Mutating a minibinder against a DUF2384 domain-containing protein

The target is the DUF2384 domain-containing protein from Parashewanella spongiae.

Target sequence: MNLPEANNNESIVGFKAAIKLLSSWDCEEKQIKNILNLDELSFKKFKMSPENALLNNEQLLRVSYLLNIHSALRTVFENPDNVVGFMSMKNNNEFFNGHAPIEILETGKLEDFKNVVDQIDRLILV

Starting minibinder: MSEEEKGLEAFLGLVRLAVRASGQDPDEVEERVRRRLRESDLREIAESFDDLDIDEMIDRARSVV

Predicted starting complex, target first:
Amino acid sequence: MNLPEANNNESIVGFKAAIKLLSSWDCEEKQIKNILNLDELSFKKFKMSPENALLNNEQLLRVSYLLNIHSALRTVFENPDNVVGFMSMKNNNEFFNGHAPIEILETGKLEDFKNVVDQIDRLILV
Amino acid sequence: MSEEEKGLEAFLGLVRLAVRASGQDPDEVEERVRRRLRESDLREIAESFDDLDIDEMIDRARSVV
């Protein structure tokens, strides 16, 4: 892909990081596309040629929240299995209401991304 | 761009991403991080990029912010 001005290194590294994190949380490709707000053609194109990944500002913000979730999980849990497992496990907490955290992110609302981060951060305080 | 420069740019990209959700200015954060990096840090960043250990790169980016 060739854009007029800027090669967006955030898009390239952000896409790679997002795929790594979401896969580690047992997300399927359909879920990954919903979480990142990517259509099928863009998703396939970026997977084949990550150097051509281009994310808009909203998608970059989604990635930022994923990085924050990852950091919060590593602060809360010492066991790596819990770090990656938390996102795919159904959670009876009032906010998650029996859903896995990845199901909340899959709705695609940015406020839900922030709320998931906040919920994980609250575990640090307990 | 050299491989070392590509590694640094990728690392700084993660640094910028790490702060977007907090409302910090990515340009200001990147500038601050560039000023604090030492030659030994650059070598470690280049090695992590070659290994493409995303978890380690994310942790390093967060640690300098």

All structures and effects here are computational, so a prediction rather than an assay decides each outcome.

Leu17Thr/Ala21His, in helix 1 of the starting binder, our first parent, is predicted to weaken binding to the target. Leu17 lies against target Glu10, Leu60 and Val63. Threonine keeps Val63, reaches target Leu67 and hydrogen bonds to the Glu10 backbone, but lets go of Leu60, while His21 adds a hydrogen bond to target Ser64. The polar gains may not repay the loss of hydrophobic surface.

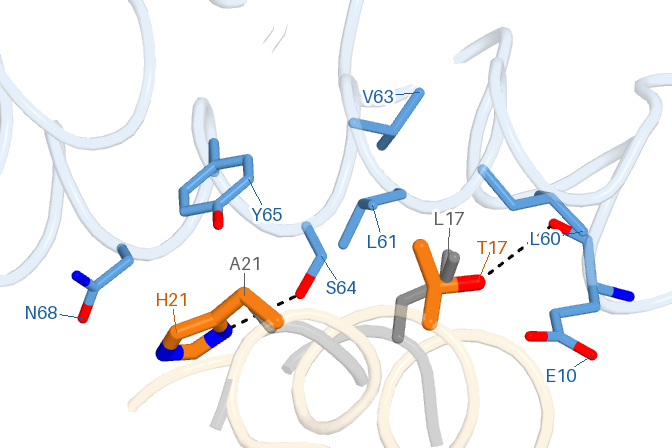
Leu17Thr/Ala21His near target Glu10, Leu60 and Ser64, with old side chains gray, new ones orange and target residues blue. Here and below, any dashes link polar atoms that lie close in one sampled model; some don't hold up in repeat predictions, and the text doesn't count them.

With Leu17Arg/Arg20His/Ala21Ser, predicted binding suffers greatly. The binder docks differently: Arg17 forms a salt bridge with target Glu10, the former partner of Arg20, His20 finds no lasting contact, and Ser21 hydrogen bonds to target Tyr65. A charge at position 17 may be hard to accommodate in the original arrangement.

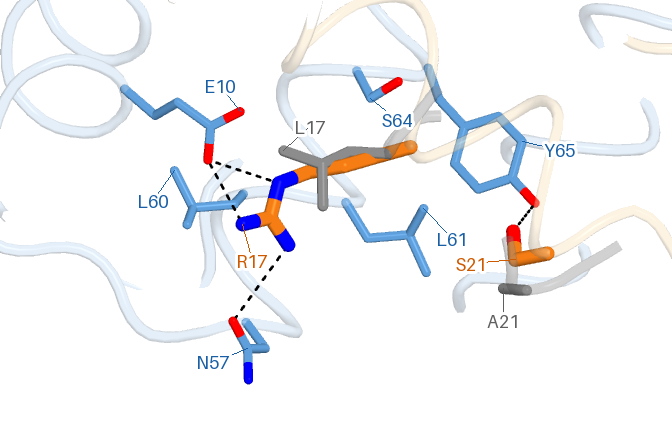
Leu17Arg and Ala21Ser near target Glu10, Leu60 and Tyr65, with the old binder laid onto the new pose.

With Arg16Glu/Leu17Trp/Arg62Pro, the modelled affinity for the target falls sharply. The binder cannot be placed reliably, so we can only infer causes. Glu16 may repel target Glu10, with which Arg16 pairs; tryptophan may be too bulky; and proline may distort helix 4, where Arg62 hydrogen bonds to target Asn68 and Ser71.

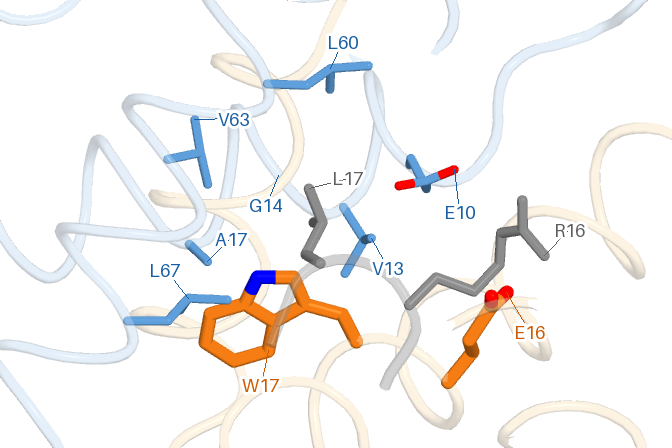
Leu17Trp and Arg16Glu laid onto the parent's pose, near target Glu10, Leu60 and Val63.

Design Leu17Ala/Ser40Leu behaves as a severely compromised binder in the prediction, and its position on the target is uncertain. Ser40, in helix 3, has no stable target contact in the parent, so suspicion falls on alanine being too short to replace Leu17, although the two mutations are not separated.

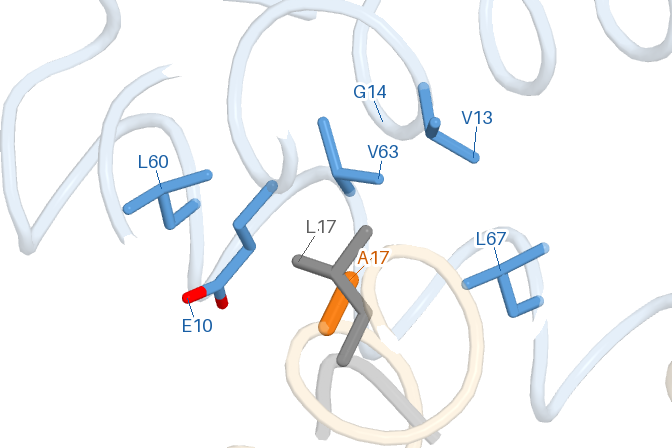
Leu17Ala near target Leu60, Val63 and Leu67.

Leu17His/Arg20Tyr/Ala21Tyr is expected to weaken binding greatly. Again no dependable complex emerges. Three rings placed close together on helix 1 may crowd the target surface around Leu60 and Ser64, and histidine is a polar substitute for leucine.

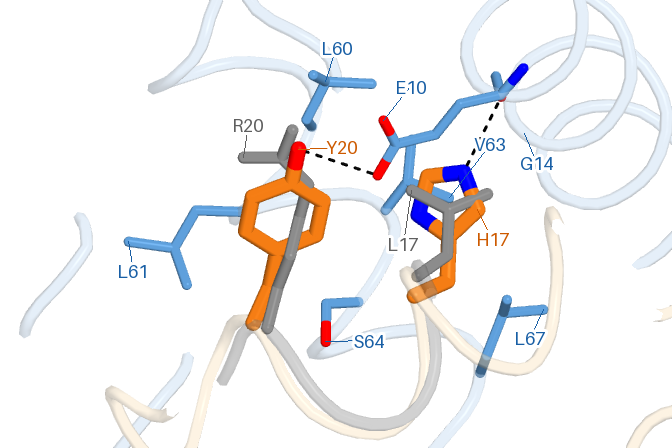
Leu17His and Arg20Tyr near target Glu10, Leu60 and Ser64.

For Ala10Ile/Arg20Lys, predicted binding is essentially unaffected, and the parent stays. Ile10, in helix 1, rests on target Val13, which alanine only grazes. Lys20 gives up the salt bridge to target Glu10 but hydrogen bonds to Asn57 and lies along Leu60 and Leu61. Either that bridge is replaceable or the two mutations offset each other.

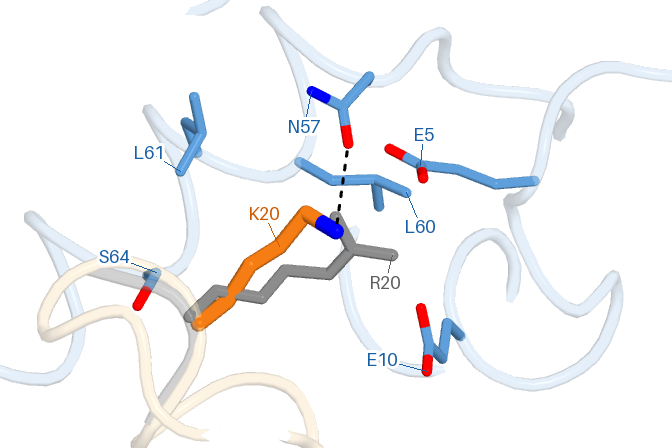
Arg20Lys near target Glu10, Asn57, Leu60 and Leu61.

With Ser2Thr/Leu17Ile, the computed affinity stays about where it was, and neither mutation is kept. Position 2 is in a loop that does not engage the target. Ile17 preserves leucine's contacts and also presses against target Ser64 and Leu67, suggesting that the site accepts either aliphatic side chain of this size.

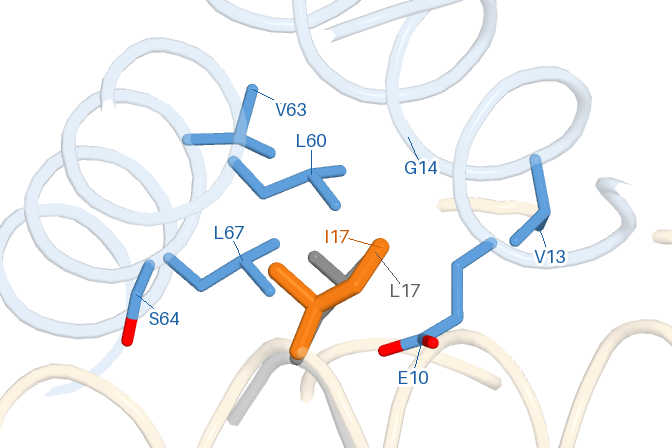
Leu17Ile near target Leu60, Val63, Ser64 and Leu67.

Design Leu17Ile/Ala18Phe is predicted to be an improved binder and becomes the parent. Ala18, in helix 1, scarcely reaches the target, whereas phenylalanine spreads over target Leu67, Asn68 and Ser71, with backbone hydrogen bonds to Ser64 and Asn68. Binder Arg62 loses its own bond to Asn68. Since Leu17Ile makes little difference in the previous design, the ring's coverage of underused surface is the likely source of the gain.

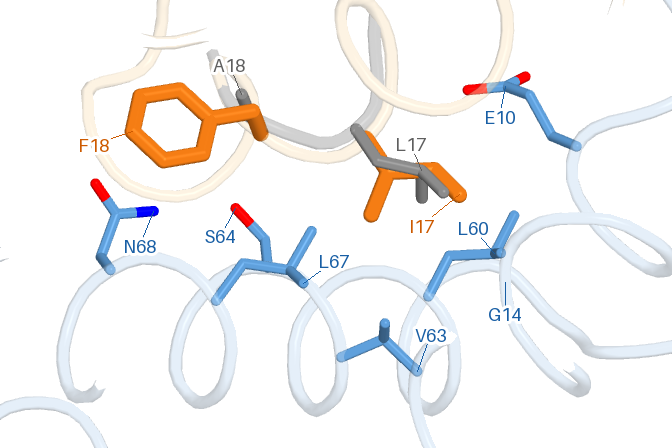
Leu17Ile/Ala18Phe near target Ser64, Leu67 and Asn68.

Gly13Ala/Met57Gln strengthens predicted binding, and both mutations are carried forward. In helix 1, the new methyl group of Ala13 fits against target Asn9, Glu10 and Val13, which glycine only skims; alanine also favors a helix more than glycine does. Position 57, in helix 4, holds no target contact before or after, but nearby Ile58 regains target Leu21, so an indirect contribution remains possible.

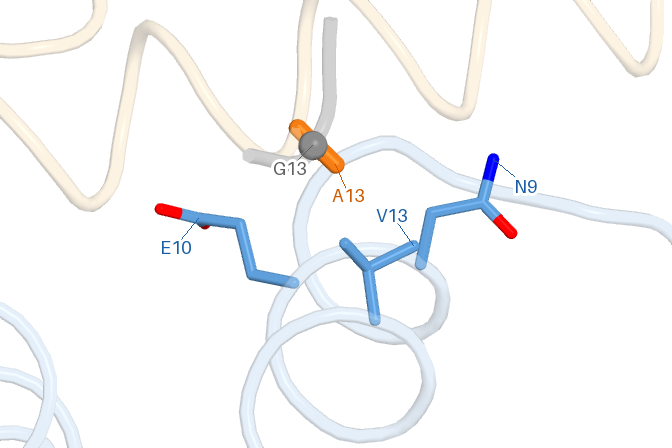
Gly13Ala beside target Asn9, Glu10 and Val13.

In the case of Met1Asp/Val19Tyr, modelled binding suffers. Position 1, in a loop, has no lasting target partner, and position 19, in helix 1, only brushes target Ser64 with either side chain. Binder Arg20 loses a backbone hydrogen bond to Ser64, but the contacts explain little here.

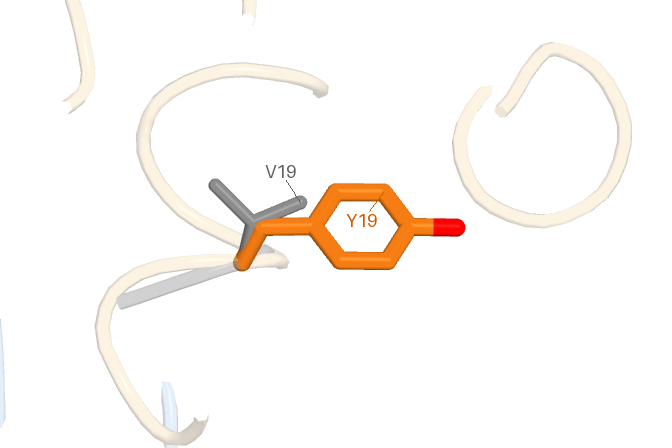
Val19Tyr, with no target residue close enough to be drawn.

With Ile17Phe/Ile54Thr/Arg62Leu, the predicted affinity falls. Phe17 reaches target Gly14, yet binder Ala13, Leu14 and Arg16 each lose some packing, as though the ring displaces its neighbors. In helix 4, Thr54 keeps target Lys20 but loses Ala17, and Leu62 touches target Ser71 without arginine's hydrogen bonds to Ser71 and Thr75. Any of the three could contribute.

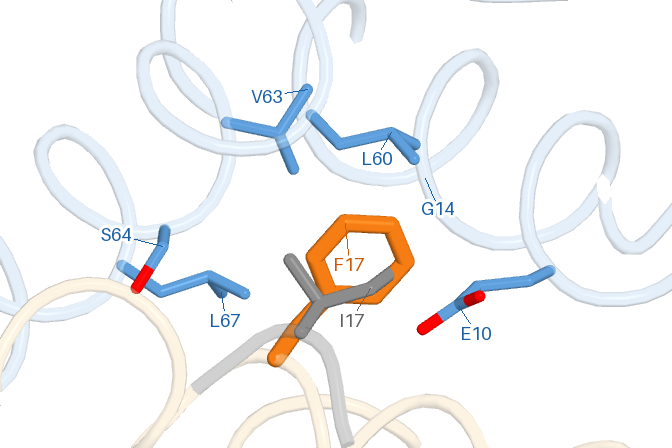
Ile17Phe near target Glu10, Gly14, Val63 and Leu67.

Design Ala10Val/Val19Thr/Arg20Thr is computed to be a poorer binder. Val10 meets target Val13, and Thr19 stays at the margin. The largest contact change is at position 20, where the parent's arginine pairs with target Glu10, hydrogen bonds to Asn57 and lies along Leu60, while threonine touches only Leu61. Since lysine is tolerated in an earlier design, side-chain length may matter here.

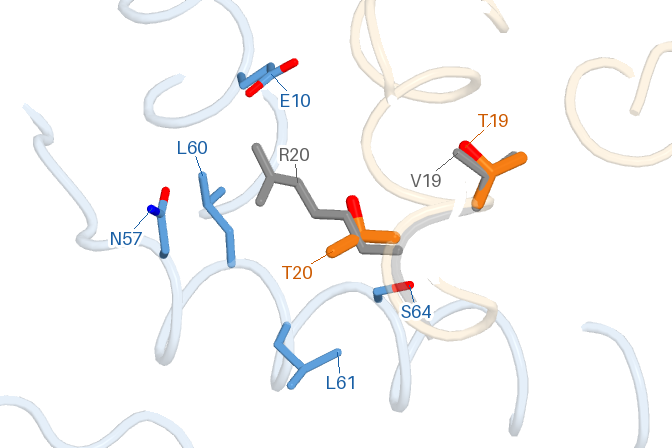
Arg20Thr and Val19Thr near target Glu10, Asn57 and Leu60.

Leu42Arg/Asp50Glu/Asp59Tyr is predicted to strengthen binding, and this design becomes the parent. None of the new side chains holds on to the target: positions 42 and 50 are in helix 3, and Tyr59, in helix 4, gives up a salt bridge to target Arg74. That arginine still has a partner in binder Asp55, which gains packing against target His70 and Pro80, while binder Ile58 gains target Ser71. Helix 4 may settle better, but the contacts do not reveal which mutation is responsible.

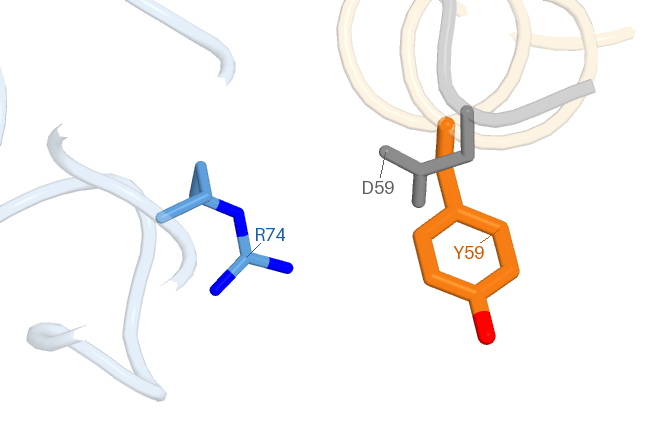
Asp59Tyr beside target Arg74.

With Ala21Met/Ile58Thr, expected binding suffers badly. Ile58, in helix 4, spans target Leu21, Leu67, His70 and Ser71; the smaller, more polar threonine retains only Leu67, and binder Asp55 loses its packing against target His70 and Pro80. Met21 stretches to target Asn68 and Val117 but no longer nestles against Ser64. A loosened helix 4, excess bulk at position 21, or both could account for the drop.

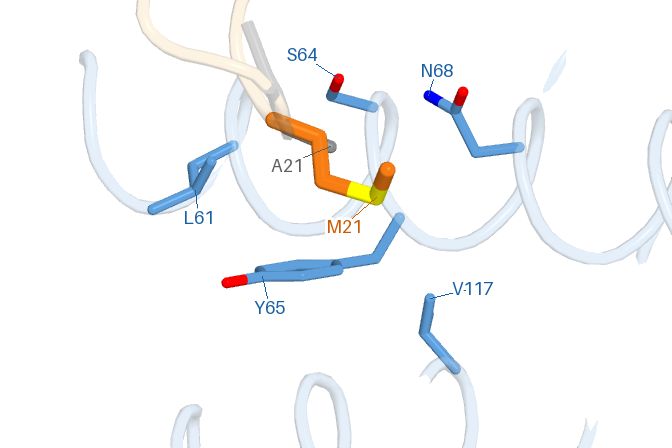
Ala21Met near target Ser64, Tyr65, Asn68 and Val117.

With Ile17Phe/Ile58Leu, the modelled affinity falls. Phe17 again reaches target Gly14 while binder Ala13 and Leu14 lose contacts, which supports the idea that the ring is too large. Leu58 keeps target Leu21 and Leu67 but misses His70 and Ser71, so shape may matter there as well as hydrophobicity.

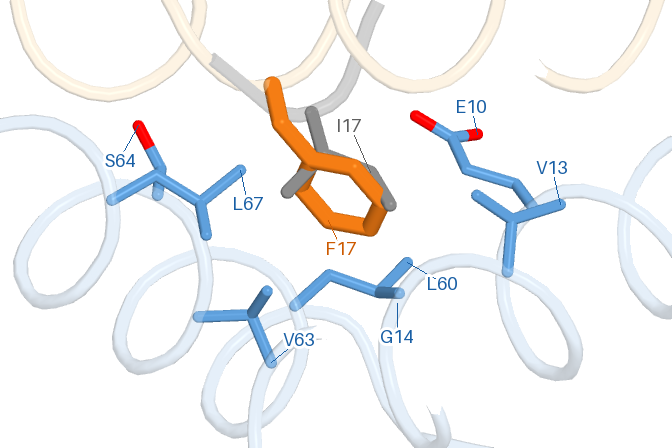
Ile17Phe near target Val13, Gly14, Leu60 and Leu67.

Design Leu14Arg/Arg16Asn/Phe18Asp is predicted to be a far weaker binder, with no trustworthy placement on the target. In the parent's helix 1, Leu14 covers target Val13 and Leu67, Phe18 also covers Leu67, and Arg16 pairs with target Glu10. Burying two charges on largely nonpolar surface while removing a salt bridge is probably too costly.

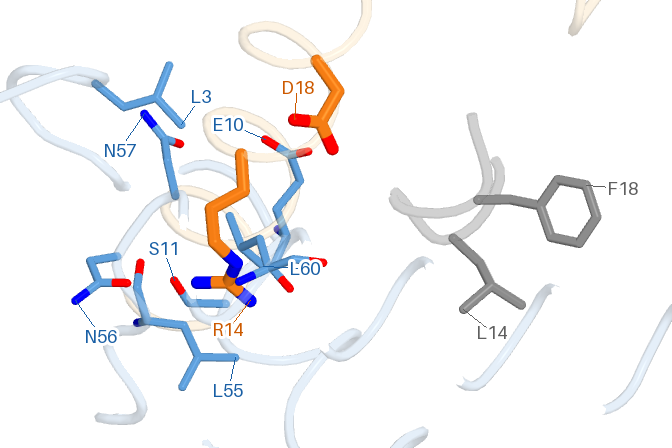
Phe18Asp and Leu14Arg laid onto the parent's pose, with target Glu10, Asn57 and Leu60 among the residues drawn.

Ala10Tyr/Pro26Leu leaves predicted binding about unchanged, and the parent is retained. Tyr10 lies against target Val13 and Lys16, while Leu26, in helix 2, hardly reaches target Glu10. Binder Glu50 gains a salt bridge to target Lys16, but binder Leu14, Ile17 and Ala21 each shed some packing, so gains and losses may cancel.

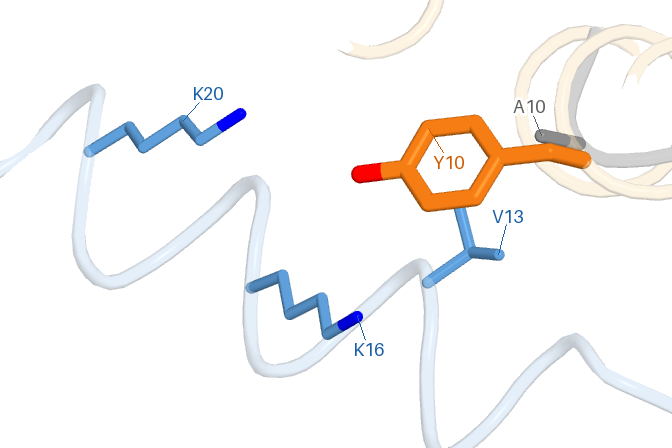
Ala10Tyr near target Val13, Lys16 and Lys20.

The best design overall carries Gly13Ala/Leu17Ile/Ala18Phe/Leu42Arg/Asp50Glu/Met57Gln/Asp59Tyr. Its interface is modelled with confidence, and it is predicted to bind far better than the starting design.

Final sequence: MSEEEKGLEAFLALVRIFVRASGQDPDEVEERVRRRLRESDRREIAESFEDLDIDEQIYRARSVV

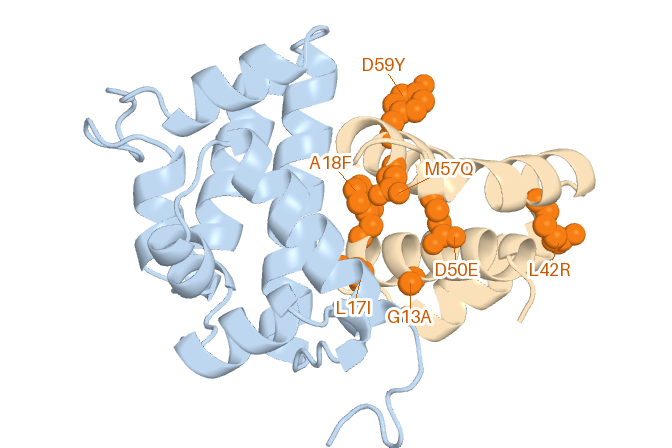
The whole final complex, with the target pale blue, the binder pale orange and side chains that differ from the start as orange spheres.

The predictions favor a binder that lays closely fitting hydrophobic side chains from helices 1 and 4 around target Leu67. Because the mutations come in groups, preferences at single positions are inferences. On binder helix 1, the favored set is alanine at 13 against target Asn9, Glu10 and Val13; leucine at 14; isoleucine or leucine at 17 against target Leu60 and Val63; phenylalanine at 18 across target Leu67, Asn68 and Ser71; and a small alanine at 21 beside target Ser64 and Tyr65. Long, positively charged side chains suit binder positions 16 and 20, near target Glu10 and Asn57.

On binder helix 4, the predictions favor isoleucine at 54 against target Ala17 and Lys20, aspartate at 55 facing target His70 and Arg74, and isoleucine at 58 bridging target Leu21, Leu67, His70 and Ser71. The salt bridge from binder position 59 appears dispensable, and enlarging position 10 brings no clear benefit. The changes to avoid are those seen in designs with weaker predicted binding: tiny, polar or aromatic residues at 17, charges at 14 and 18, loss of the positive charge at 16 or 20, and replacement of Ala21 or Ile58.